Biochemist: A tyrosine on a strand, two places before a proline, marks this site on a DUF3601 domain-containing protein from a Gammaproteobacteria bacterium.

The target sequence is: MFNKRRNKPMTNRKLMSEYYKPDGGVAKIYQVVNNLDERDAYYSIVYKDKDGVRIGTEDFPYKSIHYVEDAAENWTLGIKQLLHS

The starting 82-residue minibinder is: STPMEAYKPIEKMYIKQKEAGLFTKRNLKTNKVIFVNFFRERGLNEVAKIVDALFEDLINKRVTEESLRKLERIRELVKASQ

Structure prediction before any mutation:
Amino acid sequence: MFNKRRNKPMTNRKLMSEYYKPDGGVAKIYQVVNNLDERDAYYSIVYKDKDGVRIGTEDFPYKSIHYVEDAAENWTLGIKQLLHS
Amino acid sequence: STPMEAYKPIEKMYIKQKEAGLFTKRNLKTNKVIFVNFFRERGLNEVAKIVDALFEDLINKRVTEESLRKLERIRELVKASQ
């Protein structure tokens, strides 16, 4: 427990899906898993612009993959805006 | 964005679906609508038709020589439109 930082990353993430905008922007949906226990997993979206620059991240603890896909989809449709500008 | 800029994500989706099966049916259906509308709005109706057909292939797990030809044709038509 005390040396988890020294041995290896405590979290891993698995890319689940990507939602693209026509301009090349992408919402990447990850499942974040602690200690290989999927029951402790949560979803996260990493948003990148057309140049691959990270422009935002959202964590979705206790939300279904369907909820998270809705968020990514709404962003690609221009319905959802990120609060970074 | 330009038609060529919109072609690039389609190419990436094709490659990633072929190599890893990364996209769900829901994801592919959403992206189909987004990209088809993009090309239609710009008067590239033949491109839009082929994009529609390519995404239908991917939705139905048809990653074949014919589906690759659709991708190549999209690229050709988009280049010609510039």

Structural biologist: Those target residues are Y20 and P22, and a nearby target helix presents the acidic E69, D70 and E73. Every structure and binding effect I describe comes from computation rather than measurement.

Biochemist: Call the best design so far the parent sequence; each variant starts from it. Binder P9 touches target Y20, K16 salt-bridges target E18, and F35 covers target Y20, K21 and P22. Would a P9S, K16H, F35Y variant be preferred?

Structural biologist: No, the parent sequence is predicted to bind far better. No reliable pose emerges, so contacts cannot explain why.

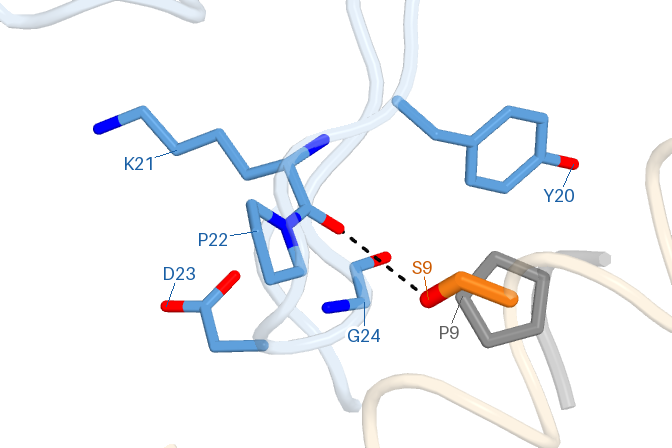
P9S near target Y20 and P22, with the old side chain gray, the new one orange and target residues blue. In every panel, a dashed line is a polar contact in that particular model; the description keeps to bonds found in a majority of the models.

Biochemist: Binder L22 contacts target L15 and E18, F23 meets target E18 and Y20, and F38 touches target P22. Would L22E, F23E and F38T disrupt binding?

Structural biologist: Yes, predicted binding weakens, and the placement is uncertain. The new glutamates may repel target E18.

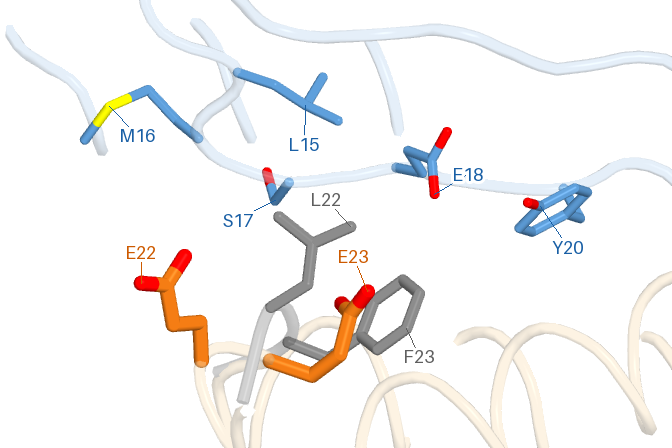
F23E and L22E near target L15, E18 and Y20.

Biochemist: Can L22Y with F35Q, changing binder residues against target L15 and P22 respectively, out-bind the parent sequence?

Structural biologist: No, it is predicted to fall far short. There is no dependable structure, and I cannot separate the two effects.

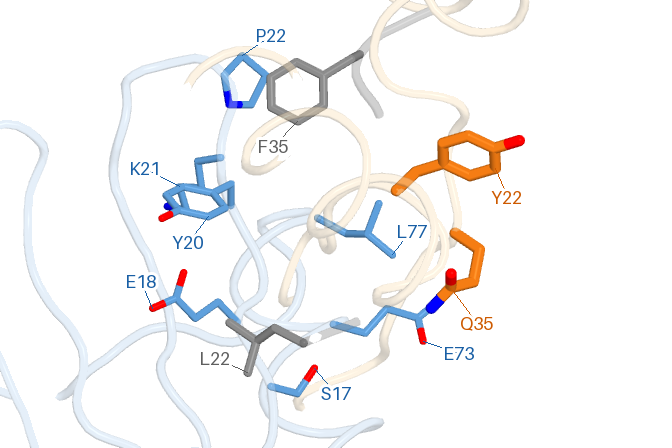
L22Y and F35Q overlaid on the earlier pose, near target E18, Y20 and P22.

Biochemist: Binder R26 salt-bridges target E69, D70 and E73, while P9 meets target Y20. Does P9F with R26K leave binding unchanged?

Structural biologist: No, computed binding drops sharply, with no convincing pose. Lysine may bridge several acids less well than arginine, but the bulky phenylalanine could also be responsible.

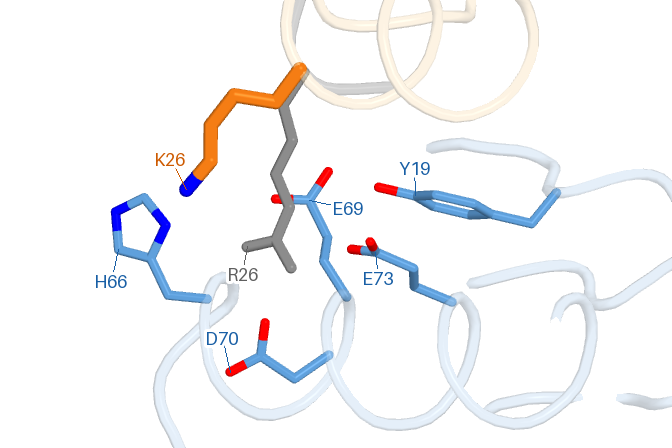
R26K overlaid on the earlier pose, near target E69, D70 and E73.

Biochemist: Binder F23 lies against target E18 and Y20, and I34 against target P22 and L77. Does the F23K, I34K variant bind less well?

Structural biologist: Yes, less well in the prediction, and its position is unclear. Charged side chains probably suit these packing sites poorly.

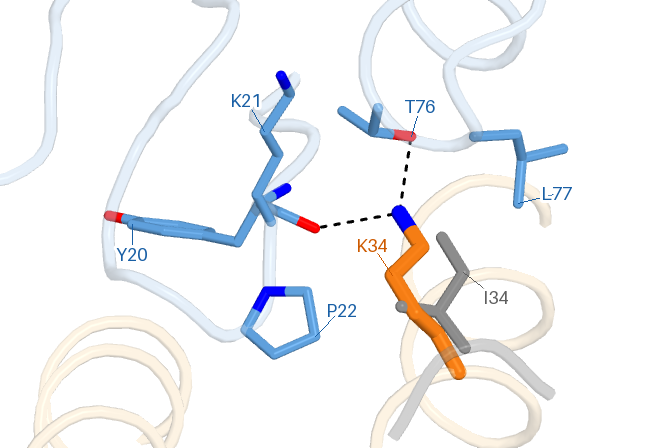
I34K near target P22, T76 and L77.

Biochemist: Binder N31 hydrogen-bonds to the backbone of target Y20, and R26 pairs with the target's acidic helix. Do R26T and N31L reduce the binder's hold?

Structural biologist: Yes, the modelled hold is greatly reduced. The geometry is unresolved, though losing these polar anchors is a plausible cause.

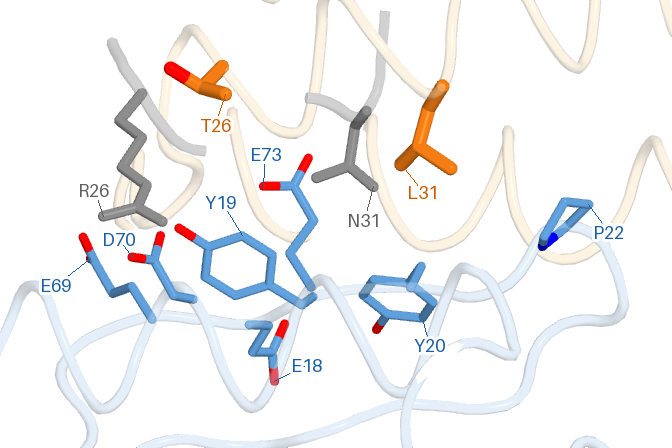
R26T and N31L near target Y20, E69, D70 and E73.

Biochemist: Binder A6 rests on target P22, and K12 only grazes target Y20. Would an A6G, K12Y variant be preferred?

Structural biologist: No, the parent sequence is expected to bind far better. I have no trustworthy contacts to explain it, although glycine might loosen the binder's first helix.

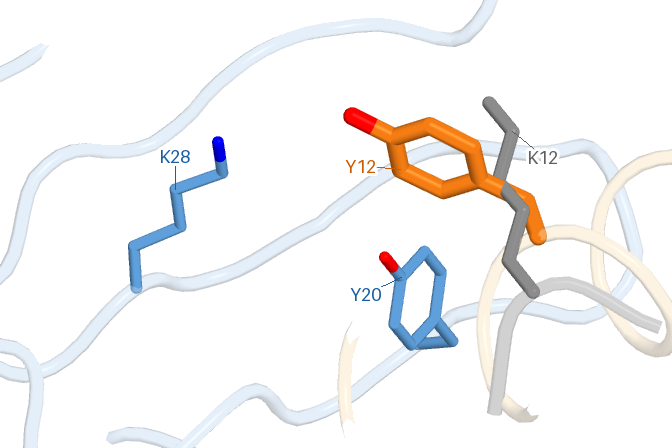
K12Y near target Y20 and K28.

Biochemist: Would N31K and F35Y disrupt binding? They replace the binder asparagine bonded to target Y20 and the ring covering target Y20 through P22.

Structural biologist: Yes, severely, according to the prediction. No clear arrangement emerges, and neither mutation can be singled out.

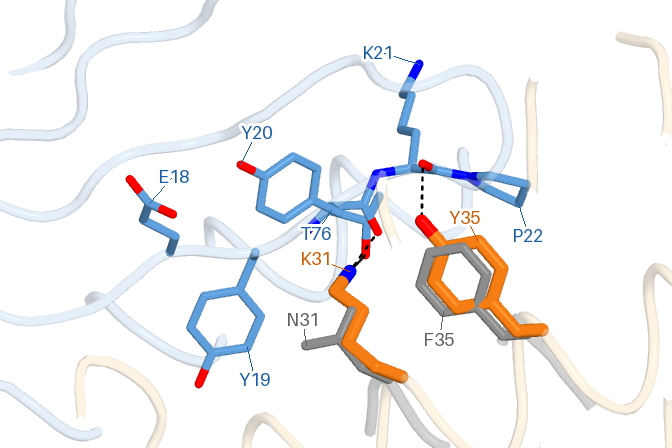
N31K and F35Y near target Y20, K21 and P22.

Biochemist: Binder N27 hydrogen-bonds to the backbone of target E18 and touches target Y19. Can N27H out-bind the parent sequence?

Structural biologist: No, its computed binding falls far short. The pose is uncertain, but a histidine ring probably cannot reproduce the smaller amide's fit against the target strand.

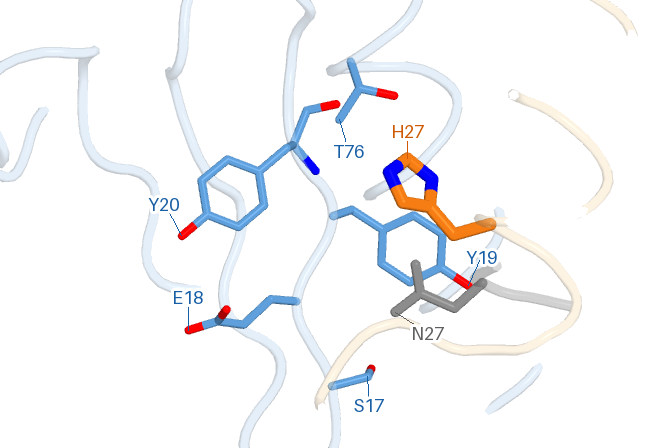
N27H near target E18, Y19 and Y20.

Biochemist: Binder P9 leans on target Y20, and N31 bonds to that residue's backbone. Does P9V with N31E leave binding unchanged?

Structural biologist: No, predicted binding rises greatly, and this becomes the parent sequence. V9 still meets target Y20, while E31 keeps the backbone bond and adds packing against target Y19 and Y20. Binder K12 settles onto target Y20 as F35 leaves target Y20 and K21. Closer packing or a more regular helix without proline may help, but neither mutation is isolated.

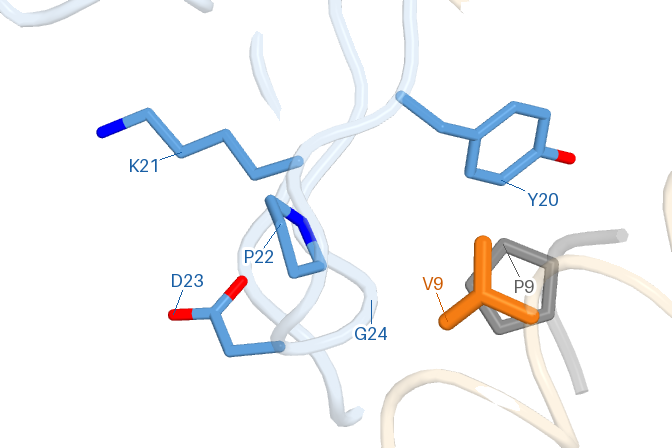
P9V near target Y20, P22 and G24.

Biochemist: Binder K16 salt-bridges target E18. Does K16R bind less well?

Structural biologist: Yes, it is modelled to bind less well. Arginine keeps the bridge and also presses against target E18, but binder L22 loses contact with that residue, and binder T30 with target Y19. The larger group may crowd its neighbors.

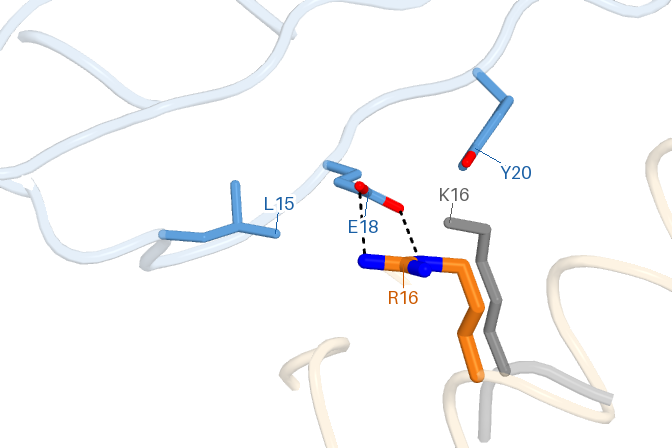
K16R near target L15, E18 and Y20.

Biochemist: Binder A20, in the first helix, makes no consistent target contact. Does A20T reduce the hold?

Structural biologist: No, the predicted hold becomes firmer, so the mutation stays. Threonine has no regular target partner either, though binder L22 now reaches target S17. Any benefit seems indirect, perhaps through the adjoining loop.

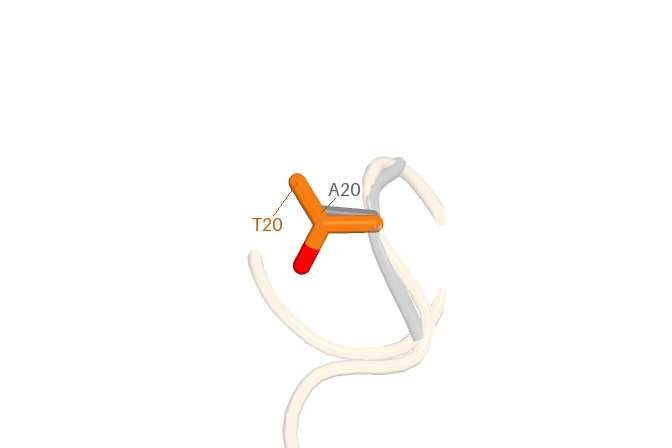
A20T, with no target residue close enough to be drawn.

Biochemist: Binder A6 now just brushes target P22, while I34 contacts target P22, T76 and L77. Would an A6W, I34V variant be preferred?

Structural biologist: No, the parent sequence has far better computed binding. Tryptophan could be too large or valine too short, but without a reliable pose both are guesses.

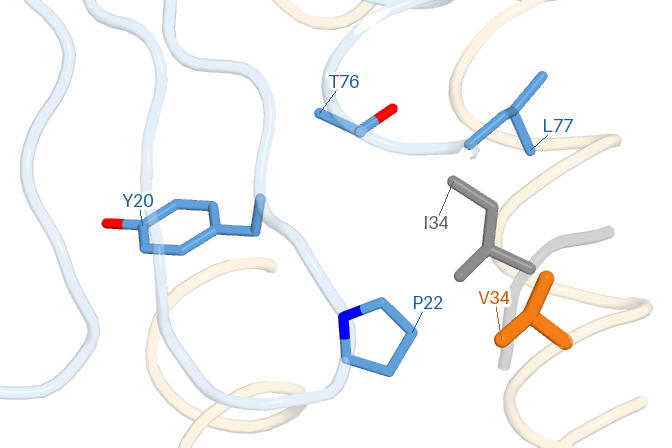
I34V near target P22, T76 and L77.

Biochemist: Binder F23 still touches target E18 and Y20, and R26 bridges target E69, D70 and E73. Would F23L with R26E disrupt binding?

Structural biologist: Yes, predicted binding suffers badly, and no settled pose appears. Glutamate facing an acidic patch suggests repulsion, although the leucine may contribute.

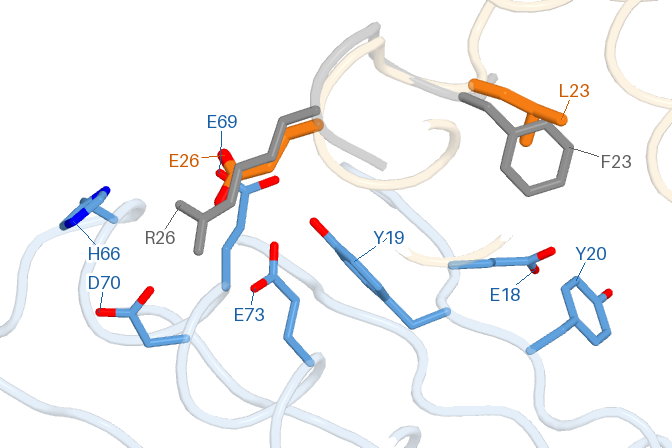
R26E and F23L overlaid on the earlier pose, near target Y20, E69, D70 and E73.

Biochemist: Can F23I alone, replacing that ring against target E18 and Y20, out-bind the parent sequence?

Structural biologist: Yes, it is predicted to, and it is carried forward. I23 keeps only target Y20. Binder V9 moves from target Y20 to P22, D23 and G24, while binder S1 leaves target D23 and binder K16 loses its salt bridge. A smaller hydrophobic side chain may let the first helix settle against the target loop.

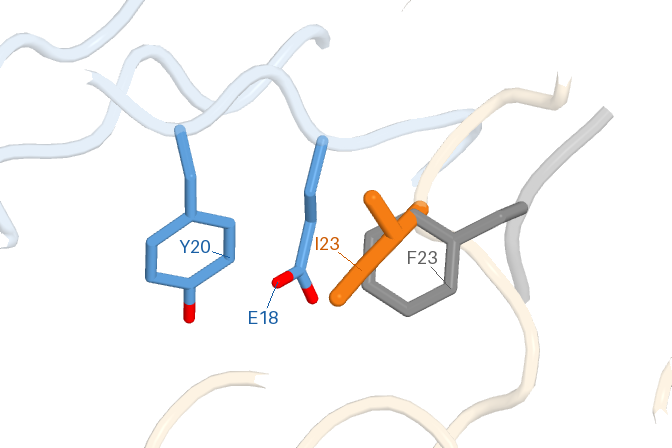
F23I near target E18 and Y20.

Biochemist: Binder K12 and I23 touch target Y20, with K12 also bonding to the backbone of target G24. Binder N27 meets target Y19 and now bonds to the backbone of target Y20. Do K12L, I23V and N27Y leave binding unchanged?

Structural biologist: No, modelled binding falls steeply, with no credible placement. Losing those hydrogen bonds is a likely cost, and N27H already suggests that a ring fits poorly at binder position 27.

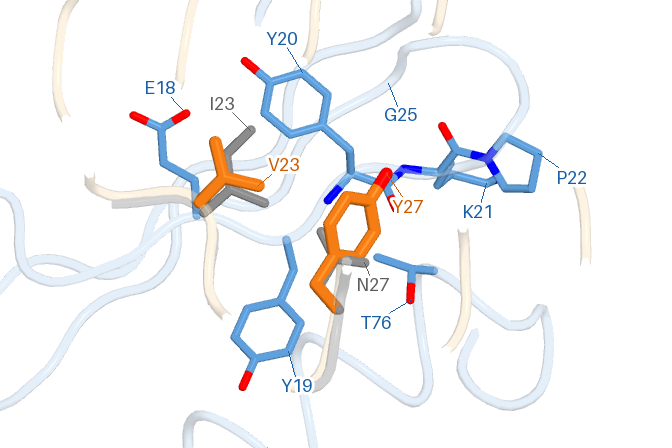
N27Y and I23V overlaid on the earlier pose, near target E18, Y19 and Y20.

Biochemist: With those same K12 and I23 contacts, and binder I34 on target P22, does a K12R, I23G, I34K variant bind less well?

Structural biologist: Yes, far less well by prediction, and the binder shifts. R12 only skims target Y20 and G24, G23 has no lasting contact, and binder V9 leaves the target loop. K34 hydrogen-bonds to target T76 and the Y20 backbone and touches target L77, but that apparently cannot repay the lost packing.

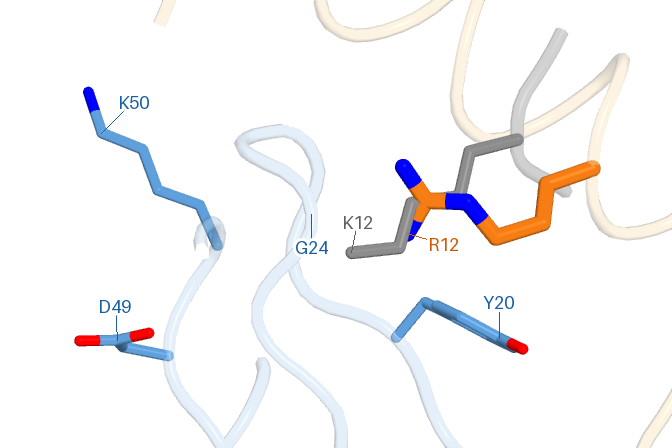
K12R near target Y20, G24 and K50.

Biochemist: Binder S1 has no stable contact, and K16 touches target Y20 close to the similarly charged target K28. Binder T24 pairs backbones with target E18, and both touches and hydrogen-bonds to target Y19. Do S1M, K16S and T24A reduce the hold?

Structural biologist: No, the computed hold is firmer, and all three are kept. M1 only grazes target P22. S16 hydrogen-bonds to target E18 and Y20 and still lies against Y20. A24 keeps the backbone pairing and packing but loses the bond to target Y19. Binder R26 now bonds to that tyrosine instead of packing against it, and to the backbone of target E69. Less repulsion and new hydrogen bonds may explain the gain, though the mutations are not separated.

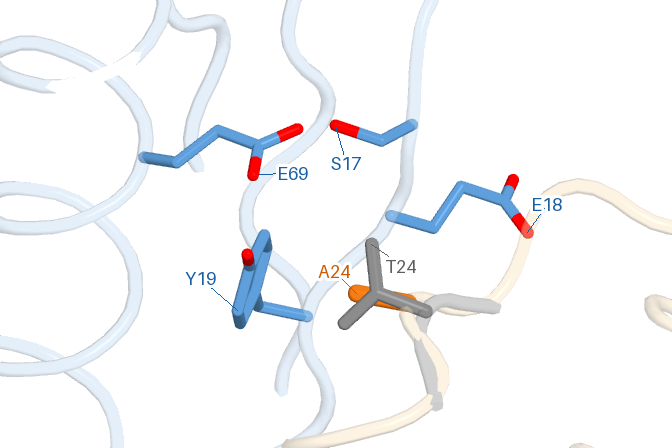
T24A near target E18, Y19 and E69.

Biochemist: Which design is best overall?

Structural biologist: That one, carrying S1M, P9V, K16S, A20T, F23I, T24A and N31E. It is predicted to bind far better than the start, with a confidently modelled interface.

Its sequence is: MTPMEAYKVIEKMYISQKETGLIAKRNLKTEKVIFVNFFRERGLNEVAKIVDALFEDLINKRVTEESLRKLERIRELVKASQ

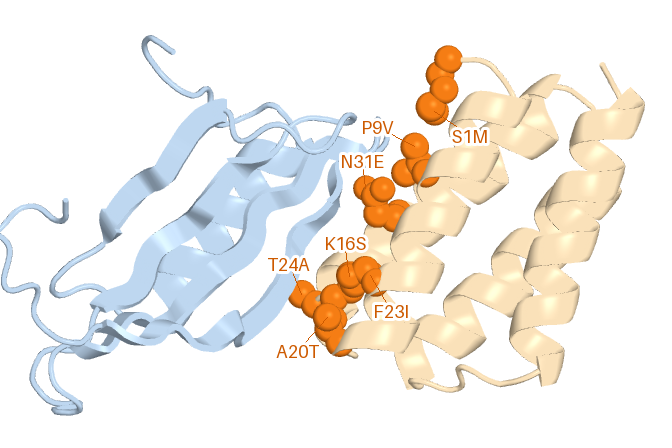
The final complex, with the target pale blue, the binder pale orange and side chains that differ from the start as orange spheres.

Biochemist: So what does this target want from a binder?

Structural biologist: The predictions favor surrounding target Y20 with binder K12, M13, a small polar S16 and a compact hydrophobic I23. Target P22 takes hydrophobic V9, I34 and F35, along with the side chain of E31. Binder L22 and A24 pair backbones with target E18, the amide of N27 bonds to the backbone of target Y20, and a positive R26 bridges target D70 and E73.

They disfavor histidine at binder position 27 and arginine at 16. Less certainly, because those mutations come in combinations, they argue against replacing R26 or F35, putting charges at binder positions 22, 23 or 34, or stripping position 23 to glycine.